The binder covers a patch of β-strands and neighboring loops, edged by a little helix, on a DUF3280 domain-containing protein from an unclassified Caballeronia. This surface mixes polar side chains with a few hydrophobic ones. Every structure and binding effect described here is predicted by computation, and none is measured.

Target sequence: MAATRSIAVIDCTLIDDNASYNDADTNRTQQARVVLISDDLRAQLRDRQLFRVADNAPASAMIAQLTAAQNMNACNGCERQVGRKLGVERVGVCWVQKVSNLIININLRVEEVESGKTVFERSVDIRGNTDLSWRRGVKALVDRLADDPDATR

Starting minibinder: YNPDRRFSREELRRYLREHAEYYARQLAEAERRGDRDLLRRILREYRNDIRVLLRRSPRDDDAFFRAVRRIVDSDNDEDMIEFLRALLA

Here is the predicted structure of the unmutated complex.
Amino acid sequence: MAATRSIAVIDCTLIDDNASYNDADTNRTQQARVVLISDDLRAQLRDRQLFRVADNAPASAMIAQLTAAQNMNACNGCERQVGRKLGVERVGVCWVQKVSNLIININLRVEEVESGKTVFERSVDIRGNTDLSWRRGVKALVDRLADDPDATR
Amino acid sequence: YNPDRRFSREELRRYLREHAEYYARQLAEAERRGDRDLLRRILREYRNDIRVLLRRSPRDDDAFFRAVRRIVDSDNDEDMIEFLRALLA
């Protein structure tokens, strides 16, 4: 049986076109949801044995610094620094794009840390702004990873 | 997603109908509960979603999209409900 690749999965970020119009409760709920689905993504990758998911704690200061300076999904490979710091083979970058409460997508890109090669990149539509709908989106992403042996080997 | 991409007229009409369907279910629940504050919040969210959609409208506005813009800008909850129902009729 082939060895399971190691991965660091950085917390998902939220790009919300309506952030300035949202009340504080909506913004707080969405940020909590981002954290919840980030943990759910890592848990599902572990539970299905798709990757050995690293603890991000040793890189937490680096992640905070990088996230404060730039958008992790578009940072000219800064996410690979996290992967190198943690000594992993793969790095996962996740972001949620909200256009409206009905037009939302969740995105996952997985890269080889050493080469920078993208081995998986998918977007899944989310048809609602609830914990359940976002978790279903994460499940759909993980299902696509599970069906893609080139992404996981 | 491209933040600069405009929707075609067909796409925008489809999205407006889809949002009406989504919000109609929520409005029906708020009415069953007799929860006036929830109803107002739902209509505010619906109005905000329409604004986002219209920012991506085709540059050649037609009369329908101008009428939608007027309804959204009117801040009239009954007009918003009538508009939603008209889309679903």
């Amino acid at each position: 049986m082939a060895a399971t690749r190691s991965i660091a999965v950085i917390d998902c970020t939220l790009i919300d076109d309506n952030a300035s119009y949202n009340d504080a409760d909506t913004n707080r709920t969405q940020q909590a949801r981002v954290v919840l689905i980030s943990d759910d993504l890592r848990a599902q990758l572990r539970d299905r044995q798709l990757f050995r998911v690293a603890d991000n704690a040793p890189a937490s200061a680096m992640i905070a610094q990088l996230t404060a300076a730039q958008n992790m999904n578009a940072c000219n490979g800064c996410e690979r620094q996290v992967g190198r710091k943690l000594g992993v083979e793969r790095v996962g970058v996740c972001w949620v794009q909200k256009v409206s409460n009905l037009i939302i997508n969740i995105n996952l890109r997985v890269e080889e840390v050493e080469s920078g090669k993208t081995v998986f990149e998918r977007s899944v539509d989310i048809r609602g702004n609830t914990d359940l709908s976002w978790r279903r989106g994460v499940k759909a992403l993980v299902d696509r990873l599970a069906d893609d042996p080139d992404a996981t080997r | 997603y491209n933040p600069d991409r405009r929707f075609s007229r067909e796409e925008l009409r489809r999205y407006l109908r889809e949002h009406a369907e989504y919000y109609a279910r929520q409005l029906a629940e708020a009415e069953r509960r007799g929860d006036r504050d929830l109803l107002r919040r739902i209509l505010r969210e619906y109005r905000n979603d329409i604004r986002v959609l219209l920012r991506r409208s085709p540059r050649d506005d037609d009369a329908f999209f101008r009428a939608v813009r007027r309804i959204v800008d009117s801040d009239n909850d009954e007009d918003m409900i009538e508009f939603l129902r008209a889309l679903l009729a």

Each design makes three swaps in the binder and is compared with the parent sequence, the best one up to that point.

## Design 1

Leucine goes in place of His19, serine in place of Tyr22 and glutamate in place of Asn48. His19, in helix 1, hydrogen-bonds to target Ser100 and packs against it, Leu102 and Ile103. Tyr22 also rests on target Leu102, while Asn48, in helix 2, grazes target Asn18 and Tyr21.

The calculation strongly disfavors this design, which has no reliable binding pose. Leucine cannot make histidine's hydrogen bond, and serine probably leaves target Leu102 less covered.

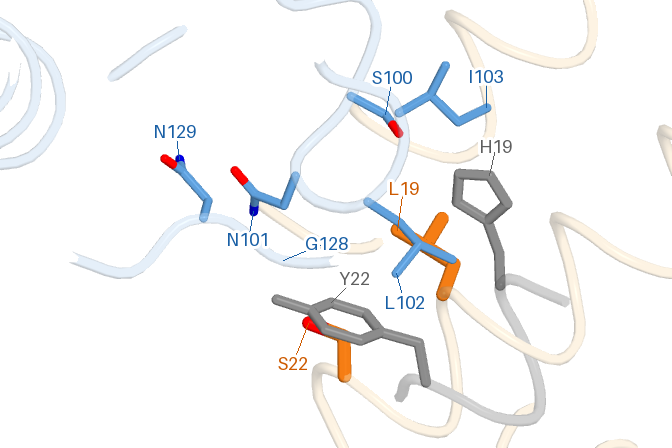
Leu19 and Ser22 near target Ser100 to Ile103, with old side chains gray, new ones orange and target residues blue. The close-ups each come from a single predicted structure, whose polar contacts are dashed; the text goes by what most predictions agree on, which may be fewer bonds.

## Design 2

This design has leucine in place of Tyr15, tryptophan in place of His19 and valine in place of Arg55. Tyr15 lies against target Ile103, beside the His19 contacts, and Arg55 brushes target Asp17, Asn18 and Tyr21.

These swaps are expected to hurt badly, and no dependable complex emerges. Tryptophan may be too bulky for histidine's site.

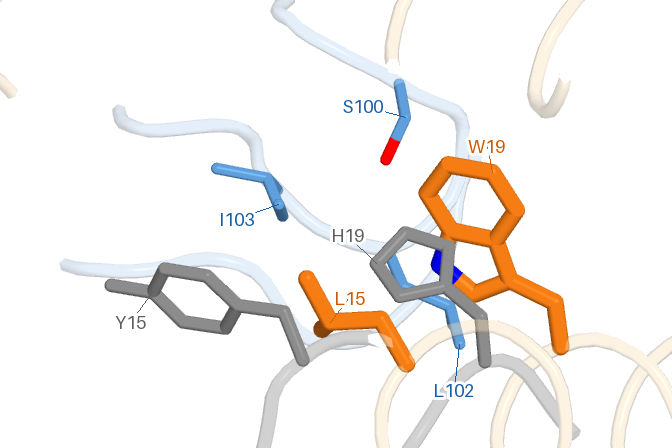
Trp19 and Leu15 with target Ser100, Leu102 and Ile103.

## Design 3

Asparagine appears in place of both His19 and Asp49, with tryptophan in place of the lightly engaged Asn48. From helix 2, Asp49 packs against target Ser100 and Asn101 and hydrogen-bonds to the latter's backbone, so it shares a partner with His19.

By the score, the result is far inferior, and its placement is uncertain. Asparagine can hydrogen-bond, but histidine's ring or aspartate's charge may also be needed.

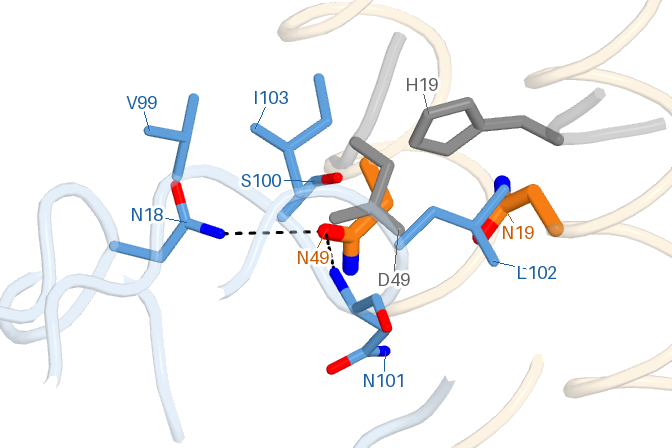
Asn49 and Asn19 with target Asn18 and Val99 to Ile103.

## Design 4

The swaps are glutamine in place of Glu18, serine in place of Glu45 and methionine in place of Leu53. Glu18 forms a salt bridge with target Arg127, Glu45 hydrogen-bonds to target Asn101, and Leu53 just reaches target Ile103.

The calculation disfavors the combination. Gln18 only skims target Leu102, and Ser45 target Asn101. Met53 and binder Phe7 now pack on target Ile103, and Arg55 hydrogen-bonds to target Tyr21, but these gains apparently fail to offset two lost polar links.

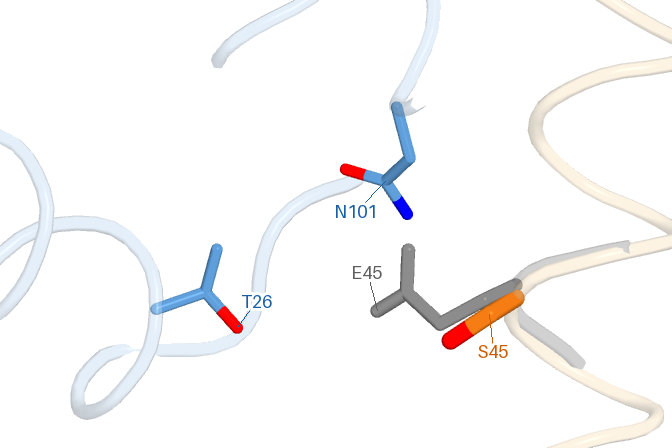
Serine in place of Glu45, with target Thr26 and Asn101.

## Design 5

Here phenylalanine stands in place of Tyr1, isoleucine in place of Tyr15 and arginine in place of His19. Tyr1, in the binder's opening loop, hydrogen-bonds to target Asp17 and lies on target Gln97 and Val99. Tyr15 and His19 both touch target Ile103.

A large loss in predicted binding follows, with no trustworthy pose. Long, charged arginine may fit poorly where a compact ring sat.

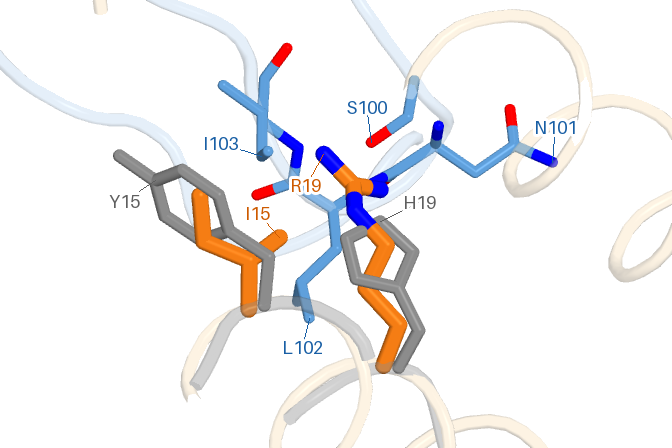
Arg19 and Ile15, overlaid on the parent's pose, with target Ser100 to Ile103.

## Design 6

Serine goes in place of Tyr1, asparagine in place of Tyr23 and histidine in place of Arg44. The old residues hydrogen-bond to target Asp17, hydrogen-bond to target Asn101 and form a salt bridge with target Asp23, respectively.

The score is essentially unchanged, so the parent sequence stays. Ser1 hydrogen-bonds to target Asp125 and His44 to the backbone of target Tyr21, while Asn23 has no lasting contact. The new bonds may compensate for the old.

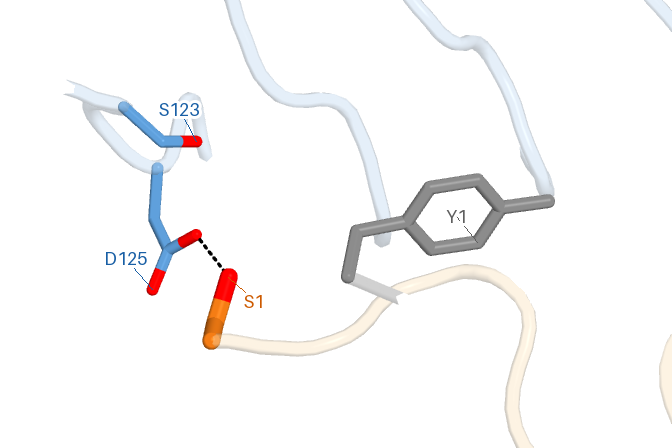
Serine in place of Tyr1 near target Ser123 and Asp125, with the old binder overlaid on the new pose.

## Design 7

This design puts lysine in place of Glu45, alanine in place of Asp49 and valine in place of Arg56. Both acids hydrogen-bond to target Asn101, whereas Arg56 hardly meets target Asp17.

It is heavily disfavored by the calculation and lacks a convincing pose. Removing both carboxylates plausibly releases the target loop around Asn101.

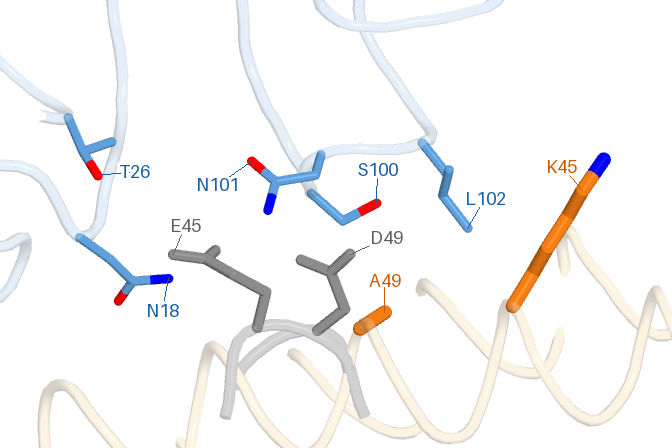
Ala49 and Lys45 with target Asn18, Thr26 and Ser100 to Leu102.

## Design 8

Glutamine comes in place of Glu18, serine in place of Asp49 and phenylalanine in place of Leu53. The old residues pair with target Arg127, hold the target Asn101 backbone and graze target Ile103, respectively.

The set is expected to hurt greatly, and the binder's position is unresolved. Design 4 kept a pose with Gln18, so suspicion falls on the short serine or the bulky phenylalanine.

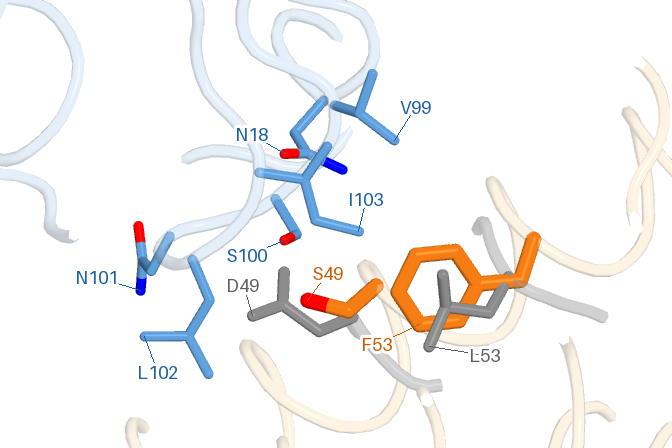
Phe53 and Ser49 with target Asn18 and Val99 to Ile103.

## Design 9

Lysine is used in place of Glu45, methionine in place of Val52 and threonine in place of Arg56. Glu45 bonds to target Asn101, Val52 packs against target Asn18 and Val99, and Arg56 brushes target Asp17.

The design is inferior by the score. Lys45 only skirts target Asp23, Thr26 and Asn101, Met52 packs on target Asn18 alone, and Thr56 makes no steady contact. The lost hydrogen bond may contribute. Since a pose survives, Lys45 alone probably does not explain design 7.

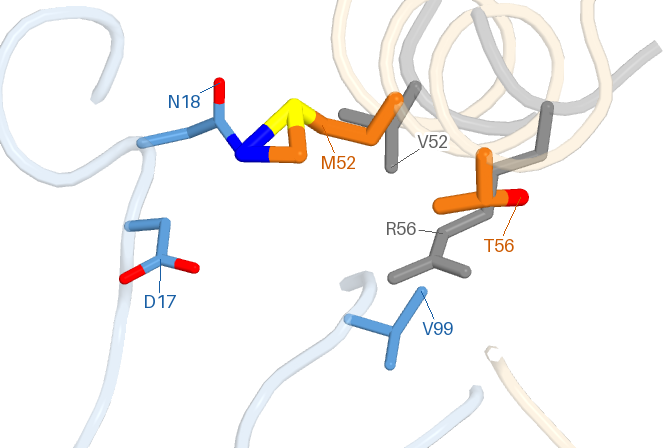
Met52 and Thr56 with target Asp17, Asn18 and Val99.

## Design 10

Three conservative swaps put phenylalanine in place of Tyr1, aspartate in place of Glu18 and asparagine in place of Asp49. The old side chains bond to target Asp17, Arg127 and the Asn101 backbone, respectively.

The calculation disfavors them sharply and finds no credible pose. Asparagine nearly matches aspartate in shape, which hints that charge matters at position 49, though the shorter acid at 18 could contribute.

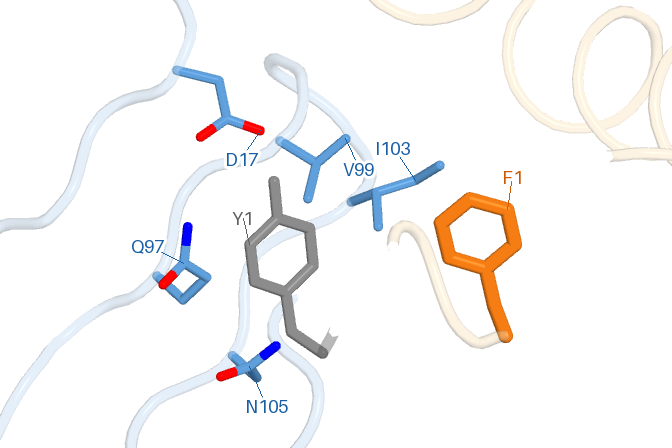
Phenylalanine in place of Tyr1, overlaid on the parent's pose, with target Asp17, Gln97 and Val99.

## Design 11

Phenylalanine goes in place of Tyr1, histidine in place of Arg56 and proline in place of Ala63. Tyr1 contacts target Asp17, Gln97 and Val99, Arg56 grazes target Asp17, and Ala63, in helix 3, has no regular target partner.

This design is favored by the calculation, and all three swaps enter the parent sequence. Phe1 keeps the packing but loses the hydrogen bond, while binder Arg55 gains one to the backbone of target Asp17. His56 and Pro63 add no contacts, so the cause is unclear. Phe1 is evidently tolerated, which points to the other swaps in designs 5 and 10.

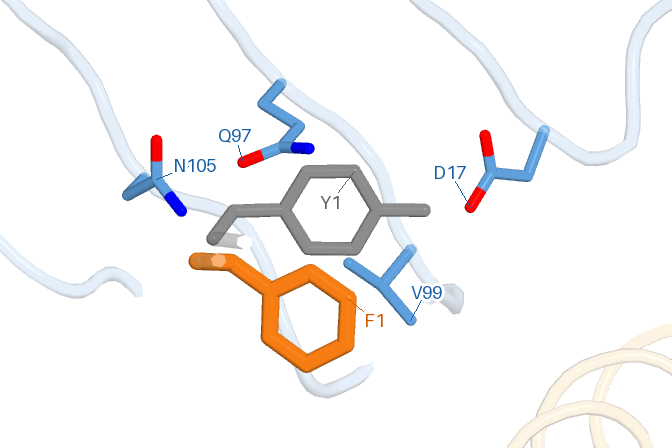
Phenylalanine in place of Tyr1, with target Asp17, Gln97, Val99 and Asn105.

## Design 12

The swaps are valine in place of Phe1, phenylalanine in place of Tyr15 and glycine in place of Val52. Phe1 lies on target Gln97 and Val99, Tyr15 on target Ile103, and Val52 on target Asp17, Asn18 and Val99.

Together they are expected to help, and all are carried forward. The Val1 backbone hydrogen-bonds to target Ser123, Phe15 stays on target Ile103, and Gly52 makes only faint contact. Binder Phe7 now packs on target Val99. Glu45 gains a hydrogen bond to target Thr26, though it nears the like-charged target Asp23, and Arg55 loses its bond to the target Asp17 backbone. Smaller side chains may let the binder settle differently.

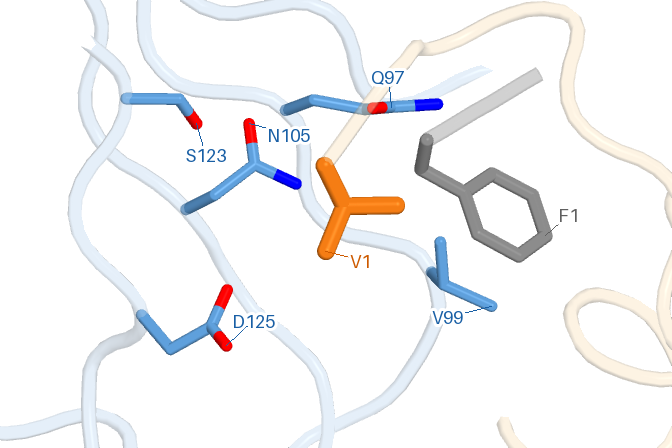
Valine in place of Phe1, with target Gln97, Val99, Ser123 and Asp125.

## Design 13

Alanine stands in place of Tyr23, proline in place of Asp49 and glutamate in place of Arg55. The first two old residues bond to target Asn101. Arg55 now forms a salt bridge with target Asp17 and a hydrogen bond to target Asn18.

The score marks this design as far inferior, and no firm pose appears. Proline removes a carboxylate and may bend helix 2, while glutamate could repel target Asp17.

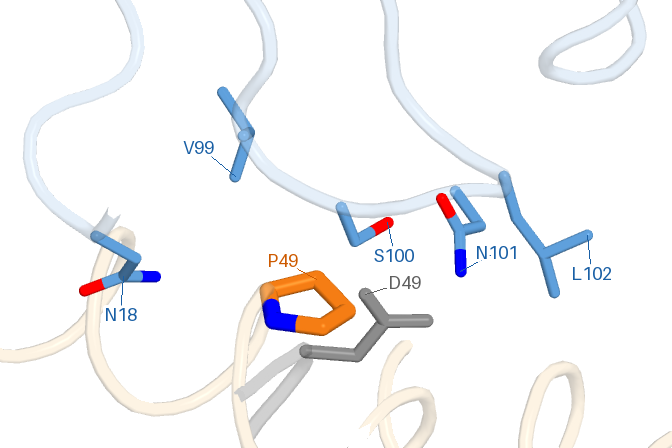
Proline in place of Asp49, overlaid on the parent's pose, with target Asn18 and Val99 to Leu102.

## Design 14

This design carries glycine in place of Phe7, arginine in place of Phe15 and leucine in place of Tyr23, residues that touch target Val99, Ile103 and Asn101, respectively.

The swaps are expected to hurt. Gly7 and Leu23 lose steady contact, and Arg15 still packs on target Ile103 but approaches the positive target Arg127. Binder Glu18, Tyr22 and Asn48 gain packing, while Asn48 loses a hydrogen bond to the target Tyr21 backbone. Lost aromatic packing and charge repulsion are plausible causes.

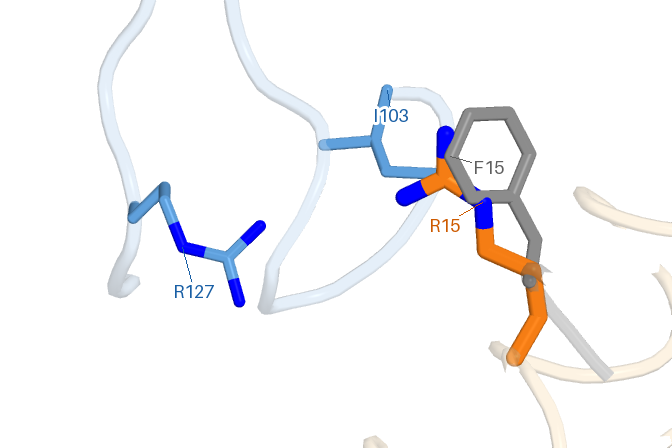
Arginine in place of Phe15, with target Ile103 and Arg127.

## Design 15

Tyrosine goes in place of Arg44, with proline in place of both Glu45 and Arg51. Arg44 pairs with target Asp23, Glu45 hydrogen-bonds to target Thr26 and Asn101, and Arg51 rests on target Tyr21.

The calculation strongly disfavors the design and cannot place it reliably. Beyond removing contacts, two prolines probably disrupt helix 2.

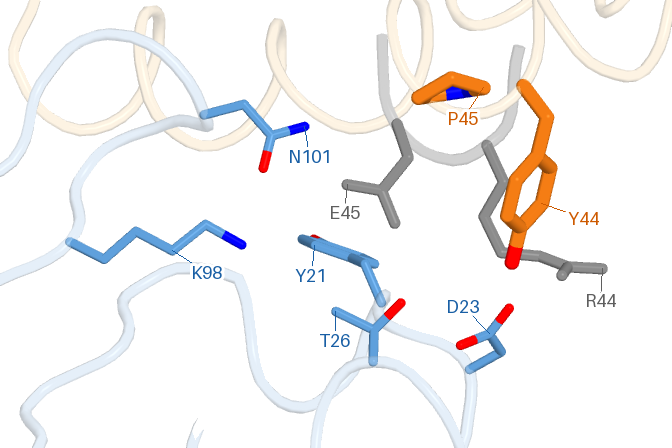
Tyr44 and Pro45 with target Tyr21, Asp23, Thr26 and Asn101.

## Design 16

Tyrosine returns in place of Val1, with tryptophan in place of His19 and isoleucine in place of Asn48. Val1 bonds through its backbone to target Ser123, and His19 holds target Ser100, Leu102 and Ile103. Asn48 now hydrogen-bonds with target Asn18, Tyr21 and Asn22.

The result is much inferior by the score, without a well-defined pose. Tryptophan may again crowd its site, and isoleucine's side chain cannot hydrogen-bond.

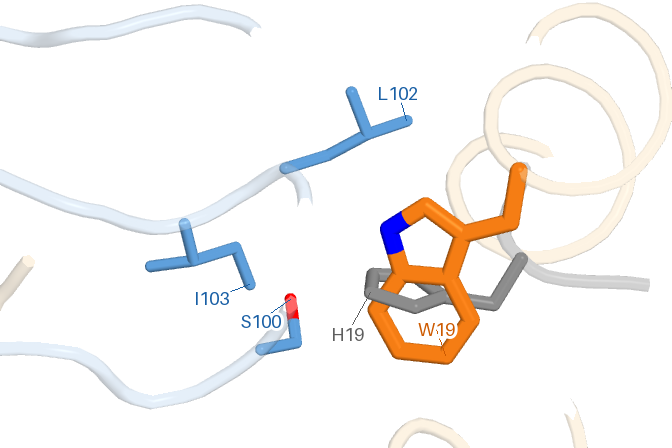
Tryptophan in place of His19, with target Ser100, Leu102 and Ile103.

## What the target wants

Design 12 is the best overall. It carries Val1, Phe15, Gly52, His56 and Pro63, is far superior to the start by the score, and has a confidently predicted interface.

Final sequence: VNPDRRFSREELRRFLREHAEYYARQLAEAERRGDRDLLRRILREYRNDIRGLLRHSPRDDDPFFRAVRRIVDSDNDEDMIEFLRALLA

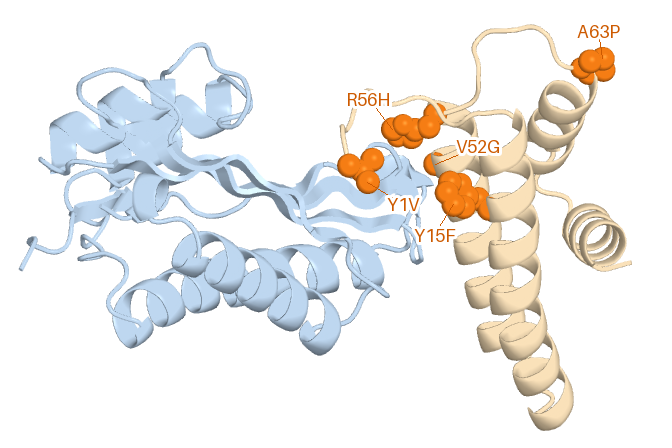
The final complex, with the target pale blue, the binder pale orange and side chains that differ from the start as orange spheres.

The predictions favor a compact, hydrogen-bonding ring at binder position 19 and a short acid at 49, both holding the target around Ser100 and Asn101. Every design replacing His19 or Asp49 loses its pose, although neither is ever swapped alone.

Around that center, they favor aromatic rings at binder positions 7, 15 and 22 over target Val99, Ile103 and Leu102. Along helix 2, the favored design uses Glu45 and Asn48 for hydrogen bonds, Arg44 and Arg55 to pair with target Asp23 and Asp17, and Arg51 and His56 to pack on target Tyr21 and Val99. Position 1 accepts varied side chains, and glycine is tolerated at 52.

The calculations argue against prolines in helix 2, a positive charge at 15 near target Arg127, and a negative charge at 55 near target Asp17, each inferred from swaps made in combination.